Mutations in an antibody Fv directed at a DUF427 domain protein

A loop glutamate, flanked by a threonine and a lysine, is the most distinctive residue of the site on this DUF427 domain-containing protein from Rhodospirillales. Acidic and aromatic side chains make up much of the surrounding surface. All structures and binding effects described here are computed, and none is measured.

Target sequence: MGNTNSNSGPGYAKHPDHKVIVERHPGRHRIVINGEVVADSSDTLLMNESGYERVHYFPCKDVRMDMMPSNTHHTFCPFKGEASYWDFDASGGLVENAAWGYLEPFDEVSELKGFVAFDTEKIDEIIFG

Starting Fv: VH: EVQLVESGGGLVQPGGSLRLSCAASGLKVSRASIRWVRQAPGKGLEWVSLINRSGEIYYADSVKGRFIISRHNSKNILYLQMNSLRAEDTAVYFCARIHEHRPEVVWGQGTAVTVSA VL: DIQLTQSPSFLSASVGDRVTITCRASQGIRILLAWYQQKPGRAPKLLIYAAFVLASGVPSRFSGSGSGTVFTLTISSLQPEDFATYYCQQFNNYPLTFGQGTKLEIK

Folding the sequences together gives this model.
């Protein structure tokens, strides 16, 4: 799904009022997991989606991807695409599915390509400033 | 993998007290929005209480003033202290977490509470 | 408090049937409604989030629609494993109330 001649999300046809708004989020943001700064960026995106809390997306260049092995877990969103998942592997132990991202996001949210978000239930903190 | 396991249910007399526990793994209770939901025998689901990520606490009117939700962050446990119990509090009690960014819910197996003279 | 009223409360249907369950809210809740399936002796299972988003692992024969005060859950071709009780729950306002449930039985 989502890998044909166009990459439009199939959910929008049935739910044209569903909104996924992605905007540049000004300021410096940092993610801490098990005492480690995993992400530190001034180039983040803020995603607002109908029915969900806001999500901070970090460009992969500003994320410790060297500490984040990918795994085989995938989920599907009819508005955003197939999400891939990463663990966080550090001295405090493995944190499964600590982050997700859309490798081939649907056209409607193409800005998310090259970004990952963190599971806020598994992080110590998100720092603003 | 996220798991929730309830414990502490049992038989108690009206007016008595009982503390339920919800032990979590794979998430931090201090960072999650976790709720208690109950189901009386042969009846539907009833939301009971919630503590959200910012620590705000909410109760159903039927339990307000009698039940106290709390968490022990270092043990990663959510509690429900149930006081002044009544026969109508008889139910299976579930803890549950709805992920705030994905359509994912984790439920525990439930723990049974019976309030009977 | 927001009251949710499901209709019907009880439904008898055959395998292969198209089934529709309605949830009506006493006031507007935008799209902030979830659908759950529950089998006897089991914890509920999320089917639909935010009125129409299918939860992970849920078969595509399930769908949701609606906004405001009227919502529907549809099963396009009923399967034997779909006989269960179905609940709606709103998450617009505290308390996070459930509908009274719809029991779906085999005809």
């Amino acid at each position: 799904m989502g890998n044909t001649n166009s990459n439009s999300g199939p959910g929008y046809a049935k739910h044209p009022d569903h909104k996924v708004i992605v905007e540049r989020h000004p300021g410096r943001h940092r993610i801490v997991i098990n005492g480690e700064v995993v992400a530190d960026s001034s180039d983040t995106l803020l995603m607002n989606e109908s029915g969900y809390e806001r999500v901070h997306y970090f460009p992969c260049k500003d994320v410790r991807m060297d500490m984040m092995p990918s795994n085989t877990h995938h989920t599907f969103c009819p508005f955003k695409g197939e999400a891939s998942y990463w663990d966080f592997d550090a001295s405090g132990g493995l944190v499964e599915n600590a982050a997700w991202g859309y490798l081939e996001p649907f056209d409607e949210v193409s800005e998310l390509k090259g970004f990952v978000a963190f599971d806020t239930e598994k992080i110590d903190e998100i720092i603003f400033g | 993998e996220v798991q929730l396991v309830e414990s502490g249910g049992g038989l108690v007399q009206p007016g008595g007290s009982l503390r339920l526990s919800c032990a979590a793994s794979g998430l931090k209770v201090s960072r999650a929005s976790i709720r208690w939901v109950r189901q009386a025998p042969g009846k539907g689901l009833e939301w009971v209480s919630l503590i959200n990520r910012s620590g705000e606490i909410y109760y159903a009117d039927s339990v307000k003033g009698r039940f106290i939700i709390s968490r022990h962050n270092s043990k990663n446990i959510l509690y429900l202290q149930m006081n002044s119990l009544r026969a109508e509090d008889t139910a299976v009690y579930f803890c549950a977490r709805i992920h705030e960014h994905r359509p994912e819910v984790v439920w525990g197996q439930g723990t049974a509470v019976t309030v009977s003279a | 408090d927001i009251q949710l009223t499901q209709s019907p409360s009880f439904l008898s249907a055959s395998v292969g049937d198209r089934v529709t369950i309605t949830c009506r809210a006493s006031q507007g809740i935008r799209i902030l409604l979830a659908w759950y399936q529950q089998k006897p002796g089991r914890a509920p299972k999320l089917l639909i989030y935010a009125a129409f988003v299918l939860a992970s692992g849920v078969p595509s024969r399930f769908s949701g629609s609606g906004s405001g005060t009227v919502f529907t859950l549809t099963i396009s071709s009923l399967q034997p494993e779909d006989f269960a009780t179905y609940y709606c729950q709103q998450f617009n306002n505290y308390p996070l109330t459930f509908g009274q449930g719809t029991k779906l039985e085999i005809k």

The prefixes H: and L: mark the antibody's heavy and light chains, each numbered sequentially, and residues without a prefix belong to the target. At the start, CDR-H1 and H:Arg97 gather around that glutamate, Glu121, while the rest of CDR-H3 reaches Glu53, Tyr85, Trp100 and Asp119. The light chain covers Ser50 to Tyr52 and a nearby aromatic patch. Each trial is compared with the template, the best design up to that point.

Trial 1, H:L27Y/L:I31G, weakens predicted binding. In the template, H:Leu27 of CDR-H1 grazes Glu121 and L:Ile31 of CDR-L1 rests against Ser50. Tyrosine adds bulk, while glycine removes a side chain and may loosen its loop. The variant has no reliable pose, so neither explanation can be checked.

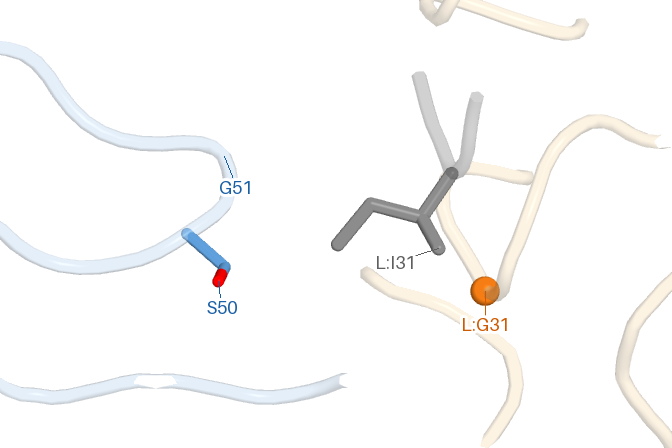
L:I31G near Ser50 and Gly51, with the old side chain in gray, the new residue in orange and target residues in blue. In every panel, a dashed line is a polar contact in that particular model; some don't hold up in repeat predictions, and the text doesn't count them.

In trial 2, H:R53T/H:E100N leaves predicted affinity about level. In CDR-H2, H:Thr53 gives up the arginine's hydrogen bond to Thr120. In CDR-H3, H:Asn100 removes a negative charge close to Glu53 and trades a backbone pairing there for hydrogen bonds to Thr120 and Glu121. H:His101 also moves from Glu53 to Thr120. Gains and losses may cancel, and the template stays.

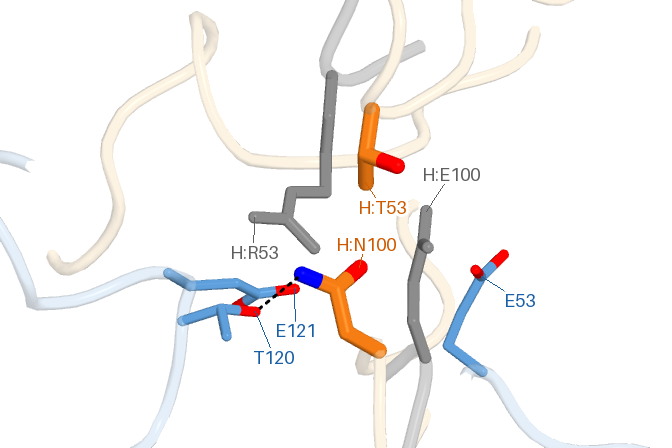
H:E100N and H:R53T with Glu53, Thr120 and Glu121.

Trial 3 makes H:R97N/L:F52L, and computed binding goes down. H:Arg97 of CDR-H3 forms a salt bridge with Glu121, which a short, neutral asparagine cannot reproduce. L:Phe52 of CDR-L2 lies against His15, His18 and Phe79, where leucine would offer no flat aromatic face. Either change could matter, as no dependable complex emerges.

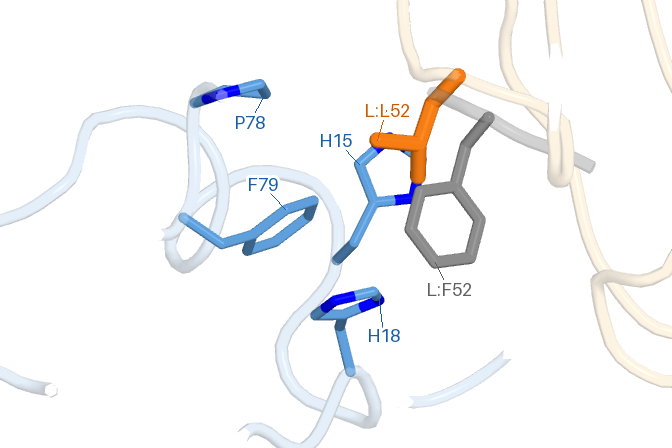
L:F52L beside His15, His18, Pro78 and Phe79.

For H:L27H/L:V53I, trial 4, the predicted effect is negative. Both original residues are marginal to the interface, H:Leu27 brushing Glu121 and L:Val53 of CDR-L2 brushing Tyr52. The variant cannot be placed with confidence, and such light contacts do not explain the loss.

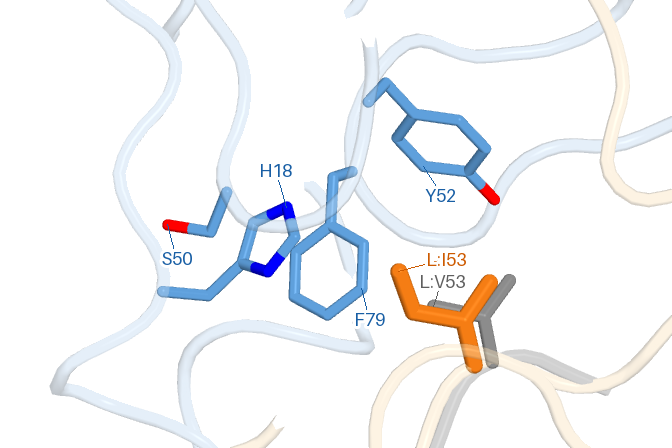
L:V53I near Ser50 and Tyr52, with the variant laid onto the template's pose.

With H:K28R/H:H99K in trial 5, predicted affinity falls. H:Lys28 of CDR-H1 pairs its backbone with that of Glu121, touches Ile123 and forms a salt bridge with Asp124. H:His99 of CDR-H3 hydrogen-bonds to Asp119. Arginine and lysine both look suited to acidic partners, yet the resulting pose is uncertain, which suggests that complementary charge is not enough.

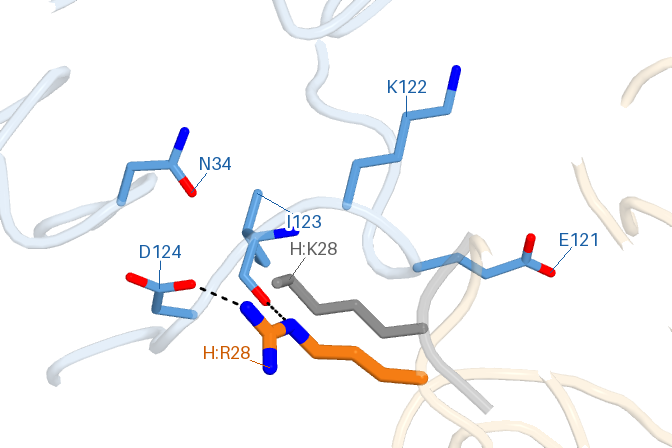
H:K28R with Asn34 and the stretch from Glu121 to Asp124.

Trial 6, H:R31I/L:L32I, gives a predicted loss. H:Arg31 of CDR-H1 lies along Glu121 and hydrogen-bonds to the Thr120 backbone, a bond that an isoleucine side chain cannot make. L:Leu32 of CDR-L1 only skims Gly51. The missing polar group is a plausible cause, though there is no trustworthy pose to confirm it.

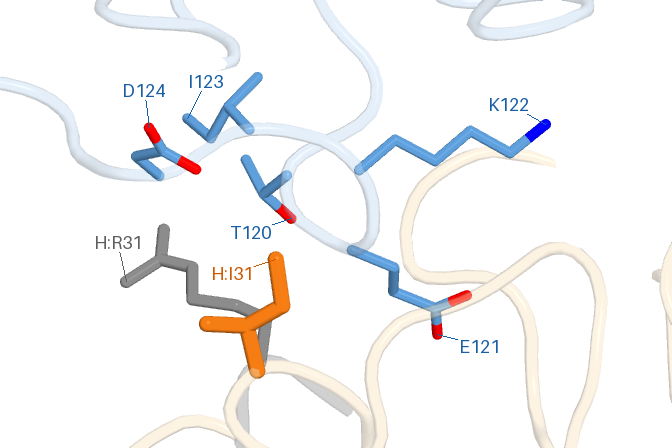
H:R31I beside Thr120 to Asp124, with the variant laid onto the template's pose.

In trial 7, H:K28R/L:V53I leaves computed binding essentially unchanged. H:Arg28 keeps the Glu121 and Asp124 interactions and adds hydrogen bonds to Asn34 and the Ile123 backbone. L:Ile53 settles against Tyr52, but H:Pro103 leaves that residue and L:Ile31 leaves Ser50. The pair is not kept. Its tolerance hints that H:L27H and H:H99K caused the losses in trials 4 and 5.

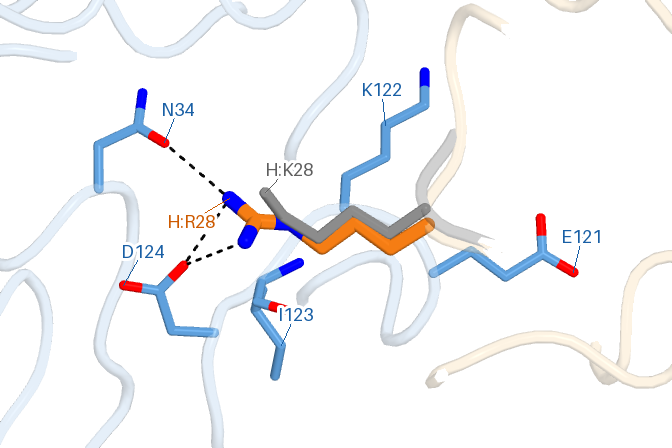
H:K28R near Asn34, Glu121, Ile123 and Asp124.

Trial 8 introduces H:R31H/H:E100Q, and predicted binding is stronger. The pose shifts. Where the arginine lay along Glu121, H:His31 contacts Thr120 and Ile123 and bonds to Thr120 through its own backbone. H:Gln100 leaves Glu53, lies against Trp100 and hydrogen-bonds to both the side chain and backbone of Thr120. H:Ser33 and H:Asn52 now meet Glu53, as H:His101 lets go of it. Relief of charge repulsion may contribute, but trial 2 also removed that charge without benefit, so glutamine's reach or the histidine may matter too. This variant becomes the template.

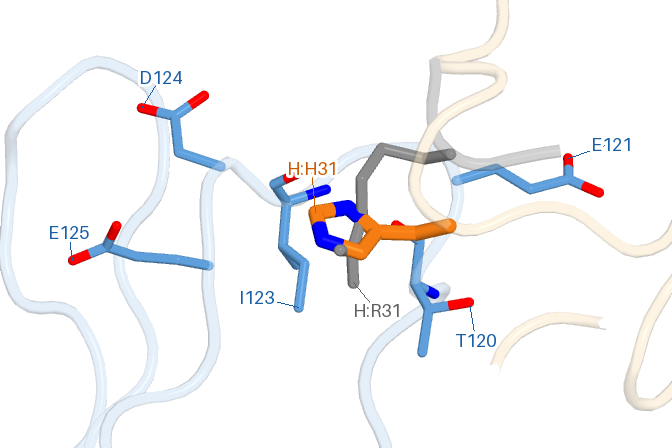
H:R31H with Thr120, Glu121, Ile123 and Asp124.

Trial 9, H:R97I/L:L32F, brings a large predicted loss and no credible pose. Isoleucine abolishes the salt bridge from H:Arg97 and puts a hydrocarbon next to the charge of Glu121. L:Leu32 now fits against Ser50 and Gly51, where a phenylalanine ring may be too large. The two effects cannot be separated.

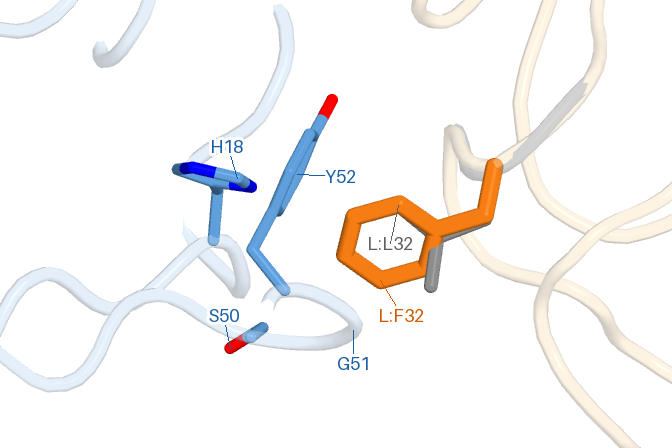
L:L32F near Ser50, Gly51 and Tyr52, with the variant laid onto the template's pose.

After H:Q100R/L:F52S in trial 10, predicted affinity falls. H:Arg100 gains a salt bridge with Glu53 and still bonds to Thr120, but loses Trp100 and the Thr120 backbone. L:Ser52 hydrogen-bonds to His15 yet no longer covers Pro78 and Phe79. The pose moves, and H:Leu27 and H:Lys28 lose their packing against Glu121. The new polar bonds apparently do not repay the lost surface contact.

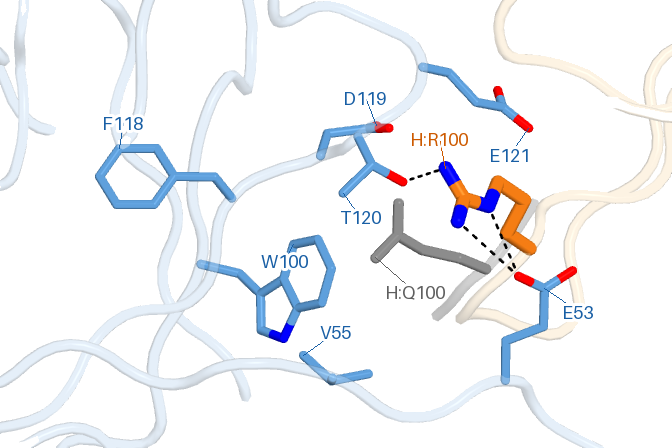
H:Q100R among Glu53, Trp100, Thr120 and Glu121.

Trial 11 tests H:G26E/H:R97E, and computed binding goes down sharply. H:Gly26 of CDR-H1 has no lasting target contact, whereas H:Glu97 would turn the salt bridge with Glu121 into a repulsion. No reliable pose is found. Every replacement of H:Arg97 so far accompanies a loss, which points to this bridge as an anchor, although each came with another mutation.

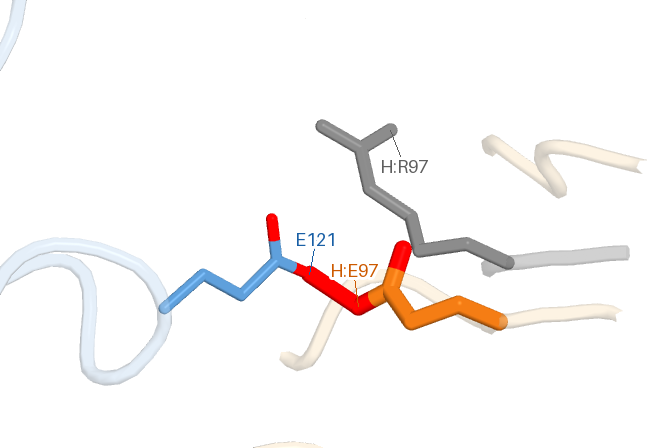
H:R97E next to Glu121.

In trial 12, the predicted effect of H:K28N/H:S33Q is positive. H:Asn28 retains the backbone pairing and side-chain contact with Glu121, and exchanges the Asp124 salt bridge for a hydrogen bond to the Ile123 backbone. H:Gln33, also in CDR-H1, bonds to Glu53 as the serine did, perhaps with better geometry. The contacts do not show which mutation helps, but the Asp124 bridge appears dispensable. Both are carried forward.

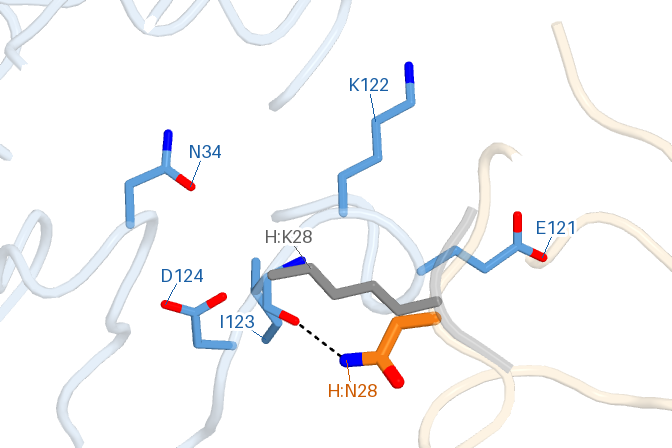
H:K28N with Glu121, Ile123 and Asp124.

Trial 13, H:L27N/H:H31R, makes predicted binding weaker. H:Asn27 adds a hydrogen bond to Glu121 and touches Lys122. H:Arg31 bonds to the backbone of Ile123 and Asp124 but lacks the histidine's packing against Ile123. Meanwhile H:Asn28 loses its bond to Ile123, H:Arg53 its salt bridge with Glu53, and H:Arg97 its close packing with Glu121. Leucine may help to shape CDR-H1, which would also fit trials 1 and 4.

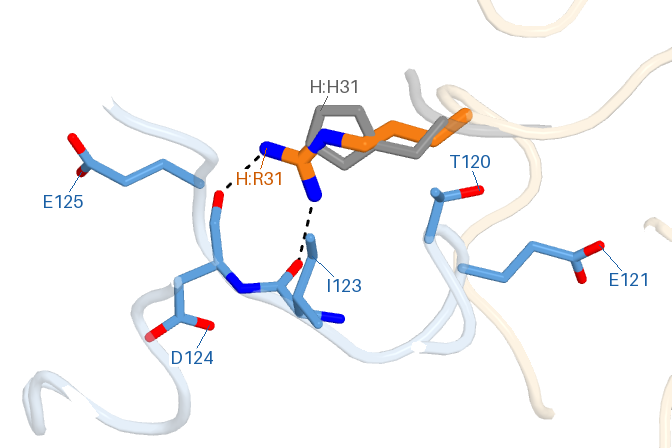
H:H31R beside Thr120, Ile123 and Asp124.

H:N52S/H:R102M, in trial 14, yields a predicted gain. In CDR-H2, the smaller H:Ser52 largely withdraws from Glu53. H:Arg102 of CDR-H3, which initially formed a salt bridge with Asp119, touches only Thr75 in the current template, while H:Met102 lies against both Thr75 and Tyr85. A side chain that engages Tyr85 may suit this spot better than an unpaired positive charge. The pair enters the template.

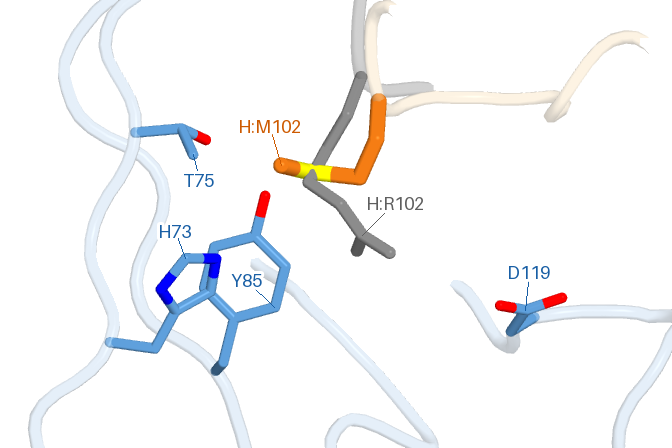
H:R102M with His73, Thr75, Tyr85 and Asp119.

With H:Q33Y/H:R53K in trial 15, predicted affinity falls steeply. H:Tyr33 keeps the hydrogen bond to Glu53 and presses against it. H:Lys53 retains the salt bridge and bonds to Thr120, but loses the arginine's packing and backbone bond with Glu53, as well as its bond to the Arg54 backbone. The pose shifts, H:Leu27 and H:Asn28 lose packing against Glu121, and H:His31 loses its backbone bond to Thr120. The bulky ring may displace CDR-H1, though the lysine could share responsibility.

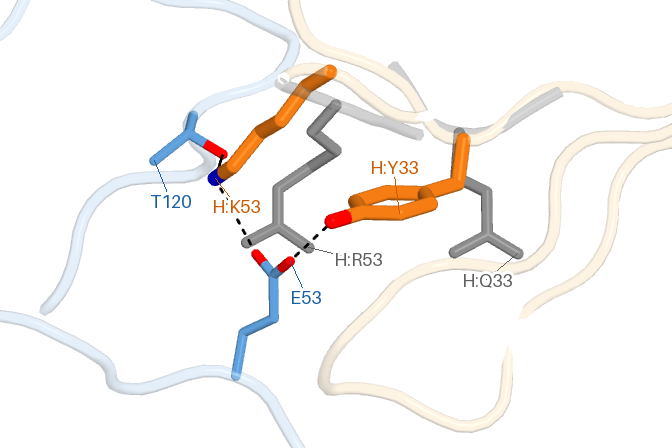
H:R53K and H:Q33Y near Glu53 and Thr120, with the template laid onto the new pose.

Trial 16 makes H:R53T/H:M102E, and computed binding goes up. H:Thr53 gives up the salt bridge but stays against Glu53, bonding through both its backbone and its hydroxyl. The same threonine found no partner in trial 2, so its role seems to depend on the pose. H:Glu102 keeps the Thr75 contact and accepts hydrogen bonds from His73 and Tyr85, engaging the tyrosine by polar means. H:His31 trades a bond to the Thr120 backbone for one to the Asp124 backbone. Both mutations are kept.

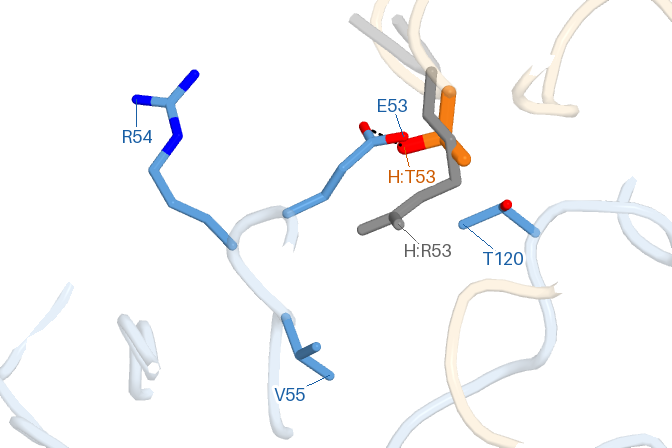
H:R53T with Glu53, Arg54, Val55 and Thr120.

This last variant is the best overall, with a confidently modelled interface and far stronger predicted binding than the starting Fv. It carries H:K28N/H:R31H/H:S33Q/H:N52S/H:R53T/H:E100Q/H:R102E and an unchanged light chain.

Final Fv: VH: EVQLVESGGGLVQPGGSLRLSCAASGLNVSHAQIRWVRQAPGKGLEWVSLISTSGEIYYADSVKGRFIISRHNSKNILYLQMNSLRAEDTAVYFCARIHQHEPEVVWGQGTAVTVSA VL: DIQLTQSPSFLSASVGDRVTITCRASQGIRILLAWYQQKPGRAPKLLIYAAFVLASGVPSRFSGSGSGTVFTLTISSLQPEDFATYYCQQFNNYPLTFGQGTKLEIK

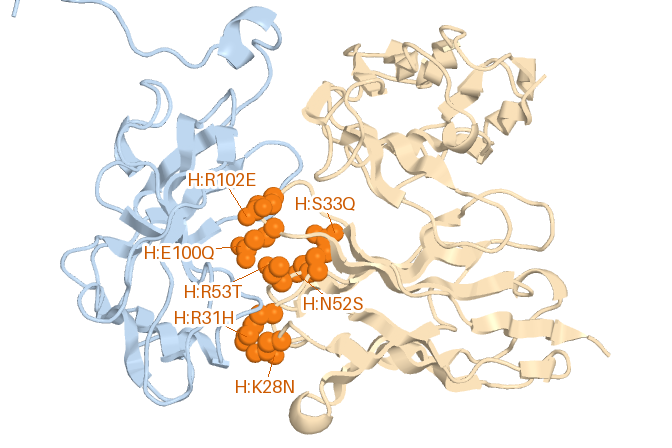
The final complex, with the target in pale blue, the Fv in pale orange and side chains that differ from the start as orange spheres.

The predictions favor a binder that holds the loop around Glu121 with one salt bridge, from H:Arg97, surrounded by compact polar residues. H:Asn28 and H:His31 follow the target backbone, H:His99 bonds to Asp119, and H:Gln100 spans Thr120 and Trp100. Glu53 is well served by the neutral donors H:Gln33 and H:Thr53, and neighboring Arg54 pairs with H:Glu56. At Tyr85, the predictions favor H:His101 alongside an acceptor such as H:Glu102, which also reaches His73. Hydrophobic residues are best retained at H:Leu27, at L:Ile31 and L:Leu32, and at L:Phe52, whose ring covers His15 and Pro78.

They disfavor replacing H:Arg97, shrinking L:Ile31 or L:Phe52, and placing large rings at H:33 or L:32. Adding positive charge simply because the site is acidic brings no predicted gain. Since every trial pairs mutations, these preferences for individual positions remain inferences.